Tuning a Nanobody Against a DUF47 Family Protein

A lone methionine lay among the leucines and many acidic residues of a largely helical site on the target, a DUF47 family protein from Alphaproteobacteria. The binder was a nanobody of 124 residues, and both chains are numbered sequentially here, without an antibody numbering scheme.

Target sequence: MIYYGPPLAVETSENAGQLTRRIRNLIGTVALDCDCRQRVNDALQRFMTQEQQRHDRQCLLDARQHRASIAALVDLLGELEDVSWQEGDRSVFAELAHIFDDIARMAALGSAAMQMISHDGAVP

Starting nanobody: EVQLVESGGGVVQPGGSLRLSCAASGFTSRLGKMYWYRQAAGIERELIASITATGSADYADSVKGRFTISRDNSENTMYLQMNSLRAEDTGLYYCVKRSYYLDPSNFVRLTDHWGQGTLVTVSS

The two are predicted to dock like this:
């Protein structure tokens, strides 16, 4: 089972599943007996497992950073408690709205990272 | 390039008054607290006042009732009105502003920007 990361990859780069398929296709042009083919497939599976674990660890680290970013933005939103609806300079509301938009984006990225780890197909 | 430039320091007798100014330039957002710190010789820097973009102020106990912080966002300037000055108010006064930005990886980075300071001397 090959686990793919989210479709956040740059178009010019391959994920581990795409690379594994290319390697299998190339190996398929070589005359191997069934035992050698099985050993190659086992090695590719171990590679995929290792790459999945590395990717999951990175997702967790990124989510931790998004949580810290949200916390910093929430602290900045503390100024909302001092804002009046009658503010003479209305641009402060646009600045506050951008902070809420940034929090939403960080939350979505954190959620997606957790969903990818949750869908990990690792076997015992 | 962001800059904070303090001015208004000088020599004054006990009981006197001074008004410090901090001109901020190069900041893209008016959000974020601004601060006054002071440092007497041989002592760590002390936070003495802070003000939000909308004008909510906090003061250290040592200066409450004597100092007034204010902020003019249209001129990007913060002020500190210092009344009833005492010898222990002598020191180098710094203007500080915290800002945030999103780095290329979309993580929030907080940065404290410090001025060079303006000297206040209270002596008879």
């Amino acid at each position: 089972m090959i686990y793919y990361g989210p479709p956040l990859a740059v178009e010019t780069s391959e994920n581990a599943g795409q690379l594994t398929r290319r390697i299998r296709n190339l190996i398929g042009t070589v005359a191997l007996d069934c035992d050698c083919r099985q050993r190659v497939n086992d090695a590719l599976q171990r590679f995929m497992t290792q790459e999945q674990q590395r990717h999951d660890r990175q997702c967790l680290l990124d989510a931790r950073q998004h949580r810290a970013s949200i916390a910093a933005l929430v602290d900045l939103l503390g100024e909302l408690e001092d804002v009046s609806w009658q503010e003479g300079d209305r641009s402060v509301f646009a600045e506050l709205a951008h902070i809420f938009d940034d929090i939403a984006r960080m939350a979505a990225l954190g959620s997606a990272a957790m969903q990818m780890i949750s869908h990990d197909g690792a076997v015992p | 390039e962001v800059q904070l430039v303090e001015s208004g320091g000088g020599v004054v007798q006990p009981g006197g008054s001074l008004r410090l100014s901090c001109a901020a330039s190069g900041f893209t957002s008016r959000l974020g607290k601004m601060y006054w710190y002071r440092q007497a010789a041989g002592i760590e820097r002390e936070l003495i006042a802070s003000i939000t973009a909308t004008g909510s102020a906090d003061y250290a106990d040592s200066v409450k009732g004597r100092f007034t912080i204010s902020r003019d966002n249209s001129e990007n300037t913060m002020y500190l009105q210092m009344n009833s000055l005492r010898a222990e108010d002598t020191g180098l006064y710094y203007c500080v502003k915290r800002s945030y930005y999103l780095d290329p990886s979309n993580f929030v980075r907080l940065t404290d920007h410090w001025g060079q300071g303006t000297l206040v001397t209270v002596s008879s």

Every structure and binding outcome below came from computation rather than experiment. Each step made one mutation in the baseline, meaning the best design up to that point.

The first step was V108I, in the nanobody's CDR3 loop. With it in place, predicted binding was about the same as for the baseline. Isoleucine added one carbon to a branched side chain, but neither version could be placed reliably on the target, and valine stayed.

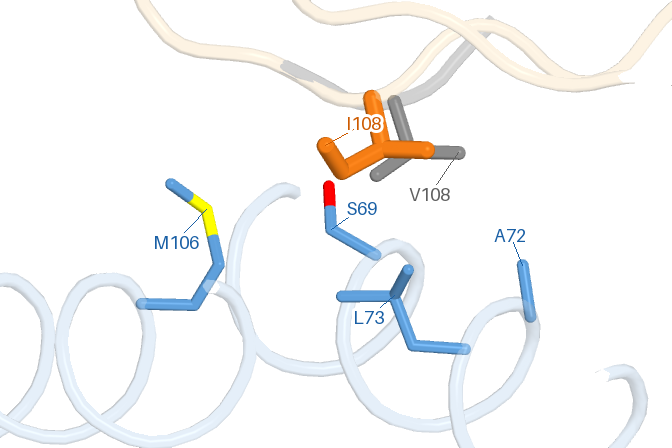
V108I, with the old side chain in gray, the new one in orange, and target residues S69, A72, L73 and M106 in blue. Here and below, any dashes link polar atoms that lie close in one sampled model; the text goes by what most predictions agree on, which may be fewer bonds.

The T54R mutation, in CDR2, seemed to do nothing for computed binding. A long, positively charged side chain might have suited so acidic a site, yet the nanobody's placement remained uncertain, and arginine was not kept.

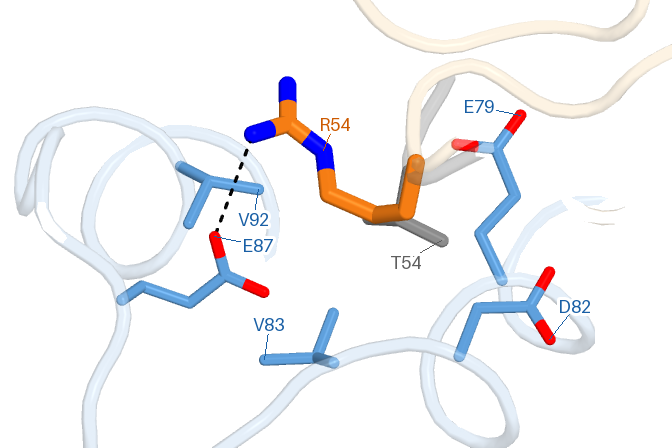
T54R beside target residues E79, D82, V83, E87 and V92.

Should T54G be made instead, the prediction ran, recognition of the target would continue unaltered. Removing the side chain settled the complex no more than enlarging it had, so threonine remained.

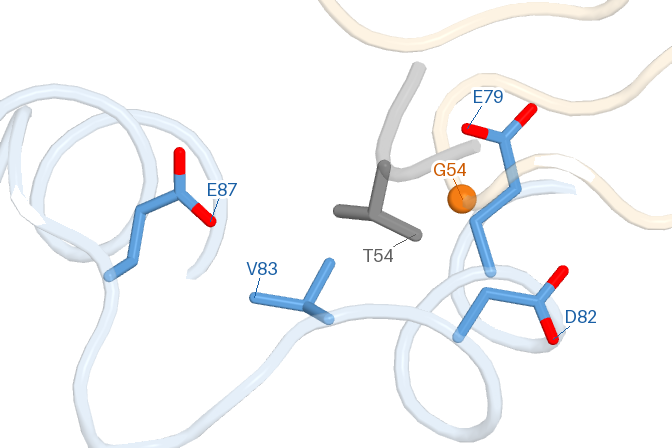
T54G with target residues E79, D82, V83 and E87.

Next came a mutation at the neighboring position, A53S. The predicted outcome was no change. Serine added a hydroxyl group, but there was still no dependable arrangement from which to read contacts, and the baseline stood.

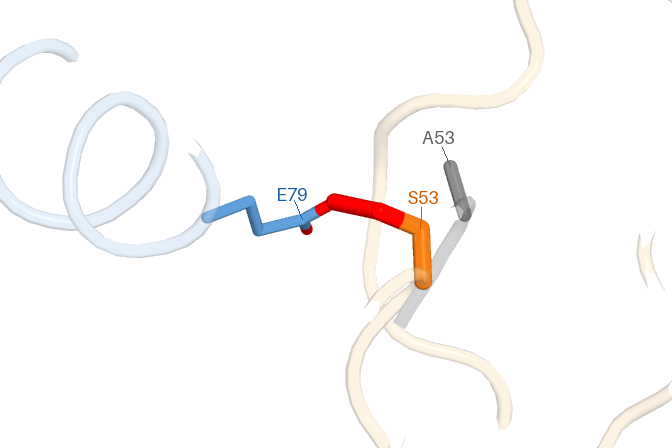
A53S and target residue E79.

If R30H were made in CDR1, the modelling indicated, binding would probably be untouched. Trading arginine for the shorter, mostly neutral histidine left the binding geometry unresolved, and the mutation was set aside.

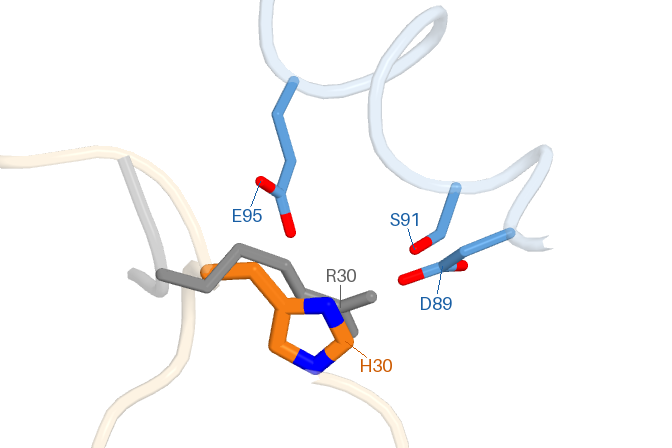
R30H near target residues D89, S91 and E95.

The CDR1 mutation S29Y made the nanobody a better predicted binder. Where the serine version had lacked a defined position, this one settled on the target with the tyrosine ring against target H98. The larger side chain may have helped seat the loop, though that contact need not have been the cause. Y29 entered the baseline.

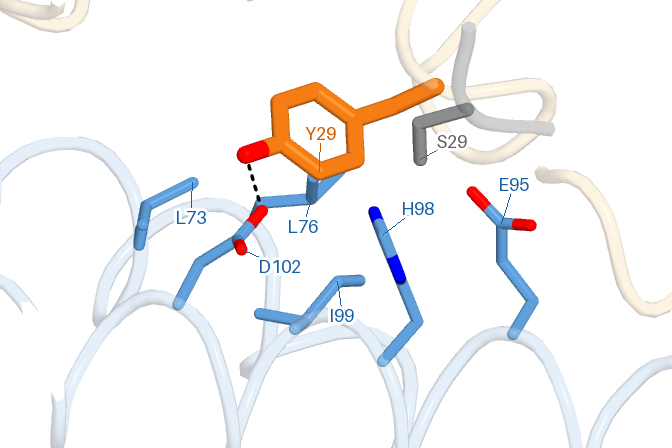
S29Y, with the old binder laid onto the new pose, among target residues L73, L76, E95, H98, I99 and D102.

With L102I in place in CDR3, modelled binding was stronger than for the baseline. Leucine had only grazed target R105 and M106, whereas isoleucine packed against target D102 and the site's methionine, M106. The two side chains are equal in size, so the gain probably came from shape, with branching nearer the backbone fitting this surface better. I102 was carried forward.

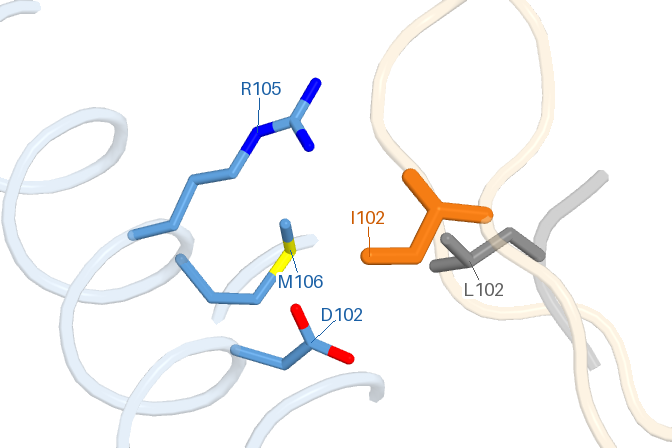
L102I with target residues D102, R105 and M106.

The F107E mutation, also in CDR3, seemed to hurt predicted binding. Phenylalanine had lain across target D62, Q65 and H66, and glutamate kept only the contact with Q65. Losing the broad ring and bringing a negative charge near D62 were both plausible costs. Phenylalanine was retained.

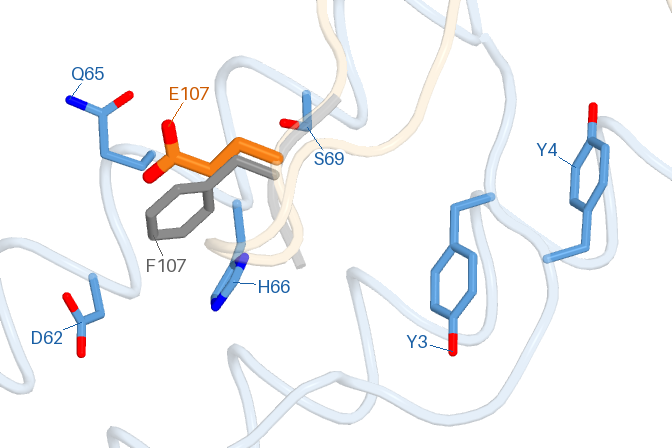
F107E with target residues including D62, Q65, H66 and S69.

Should F107Y be made, recognition was expected to continue much as before. Tyrosine preserved the packing on target Q65 and H66 and formed a hydrogen bond to D62, while binder Y29 lost its contact with target H98. Together, the two substitutions suggested that the ring mattered more than an added polar group. The baseline kept F107.

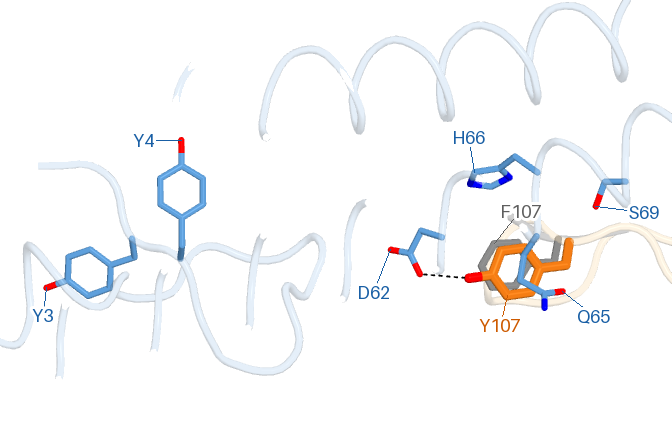
F107Y with target residues including D62, Q65, H66 and S69.

The following step returned to CDR1 with R30Y, and the computed outcome was no real change. Arginine had formed salt bridges with target D89 and E95. Tyrosine kept only the backbone hydrogen bond to E95, and binder L31 came away from target V92. The salt bridges apparently contributed little, as is common for charges exposed to water. R30 stayed.

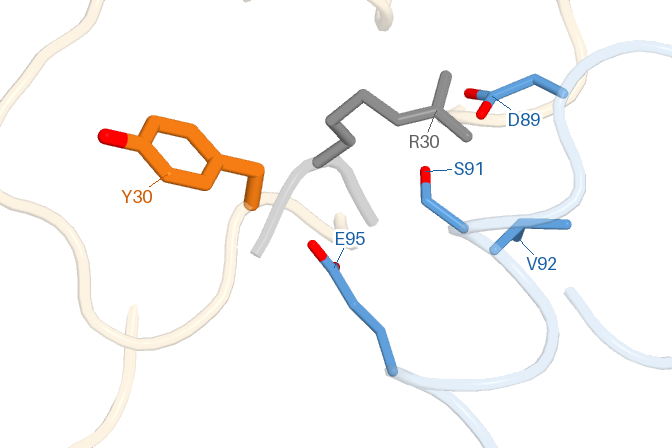
R30Y beside target residues D89, S91, V92 and E95.

If Y29E were made, binding would probably be unaffected, according to the prediction. In this baseline, tyrosine rested on target E95 and H98 and formed a hydrogen bond with the histidine. Glutamate merely brushed E95, and binder T54 lost its packing on target D82. The contacts did not explain why these losses were tolerated, and the baseline was unchanged.

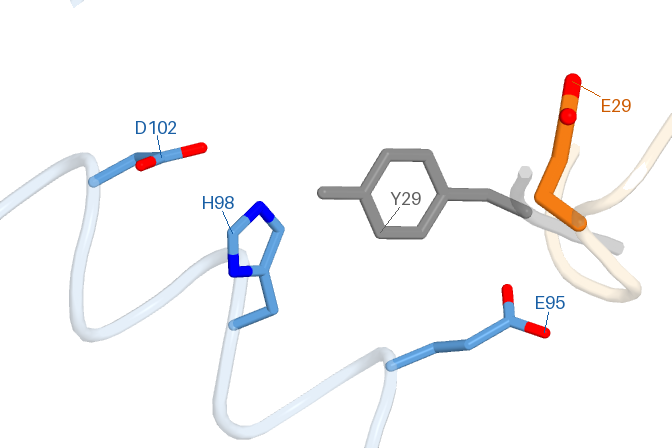
Y29E with target residues E95, H98 and D102.

At the same position, Y29W made the nanobody bind no differently in the model. Tryptophan also made only glancing contact with target E95, which suggested that the tyrosine's hold on target H98 was dispensable in this baseline. With nothing gained, Y29 remained.

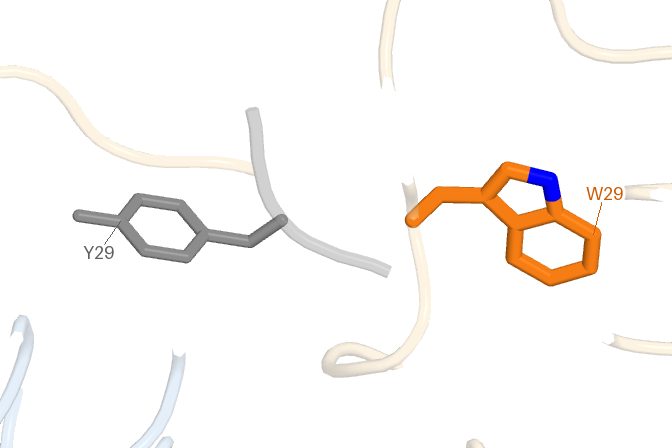
Y29W, with the old binder laid onto the new pose and no target residue near enough to draw.

With N106W in place in CDR3, predicted binding was far stronger than for the baseline. Asparagine had formed a hydrogen bond with target R105 and packed against L109. Tryptophan gave up that bond, kept a backbone hydrogen bond to target H66, and spread over target D102, R105, M106 and L109. Its large ring system probably buried the nonpolar surface of the methionine, the leucine and the arginine's stalk.

The effects reached the other loops too. Binder Y29 left target H98 for the hydrophobic L73, L76 and I99, with a hydrogen bond to target D102, while binder L31 and T54 lost their contacts with target V92 and D82, respectively. This rearrangement may have contributed to the gain. W106 joined the baseline.

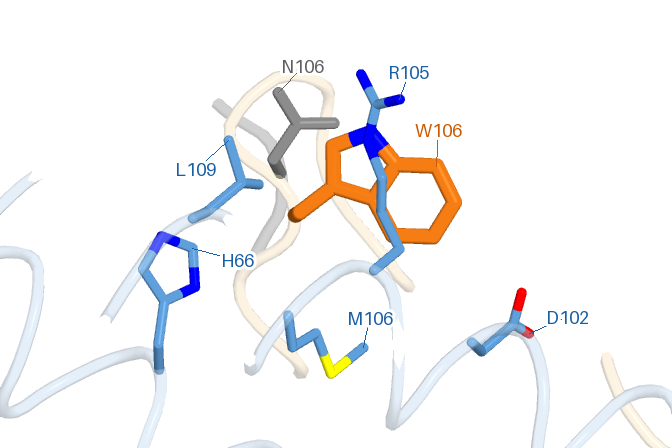
N106W among target residues H66, D102, R105, M106 and L109.

The Y29F mutation seemed to hurt computed binding badly. Although it lacked only tyrosine's hydroxyl, phenylalanine held no stable contact with the target, and the nanobody shifted. Binder G32 and K33 lost their backbone hydrogen bonds to target E79, and binder R30 exchanged its bond to target E95 for contacts with D82 and E87. The hydroxyl's bond to target D102 had probably held the ring on its hydrophobic patch. Tyrosine was kept.

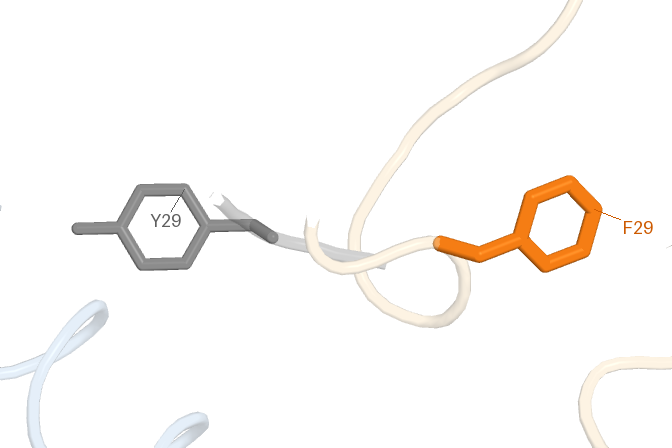
Y29F, with the old binder laid onto the new pose and no target residue within drawing range.

Should Y29V be made, recognition was predicted to deteriorate. Valine only skimmed target E95, apparently too short to replace the tyrosine's packing and unable to supply its hydrogen bond. Binder L31 gained contacts with target E79 and E95, but binder K33 lost its bond to E79, and binder Y100 and L110 left target A72. The mutation was rejected, though it cost less than phenylalanine had.

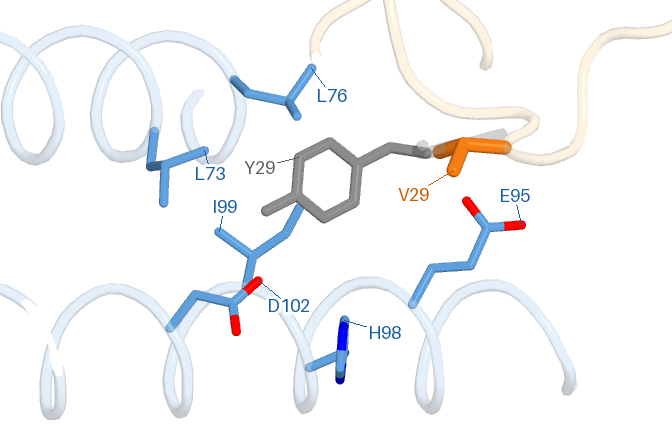
Y29V with target residues L73, L76, E95, H98, I99 and D102.

The best design overall carried S29Y, L102I and N106W. Its predicted binding was far better than that of the starting nanobody, and its interface was modelled with moderate confidence.

Final nanobody: EVQLVESGGGVVQPGGSLRLSCAASGFTYRLGKMYWYRQAAGIERELIASITATGSADYADSVKGRFTISRDNSENTMYLQMNSLRAEDTGLYYCVKRSYYIDPSWFVRLTDHWGQGTLVTVSS

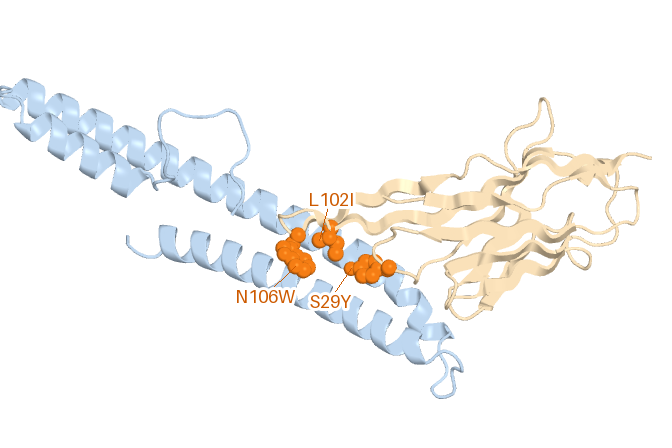
The whole final complex, with the target in pale blue, the binder in pale orange, and side chains that differ from the start as orange spheres.

Against this target, the predictions favored aromatic and branched side chains laid along the helices. In the binder's CDR3, that meant tryptophan at 106 over the patch around target M106, isoleucine at 102 against the same methionine, and phenylalanine or tyrosine at 107 across target Q65 and H66. In CDR1, once W106 was present, they favored tyrosine at 29, which could both cover target L73, L76 and I99 and form a hydrogen bond to target D102. Binder L31, Y100, V108 and L110 supplied further packing, and binder G32, K33 and A53 held target E79 through backbone hydrogen bonds.

The choices to avoid were glutamate at binder position 107 and, alongside W106, phenylalanine or valine at 29. The salt bridges of binder R30 appeared dispensable where tested. Positions 53, 54 and 108 were varied only before the nanobody had a settled placement, so their preferences remained open.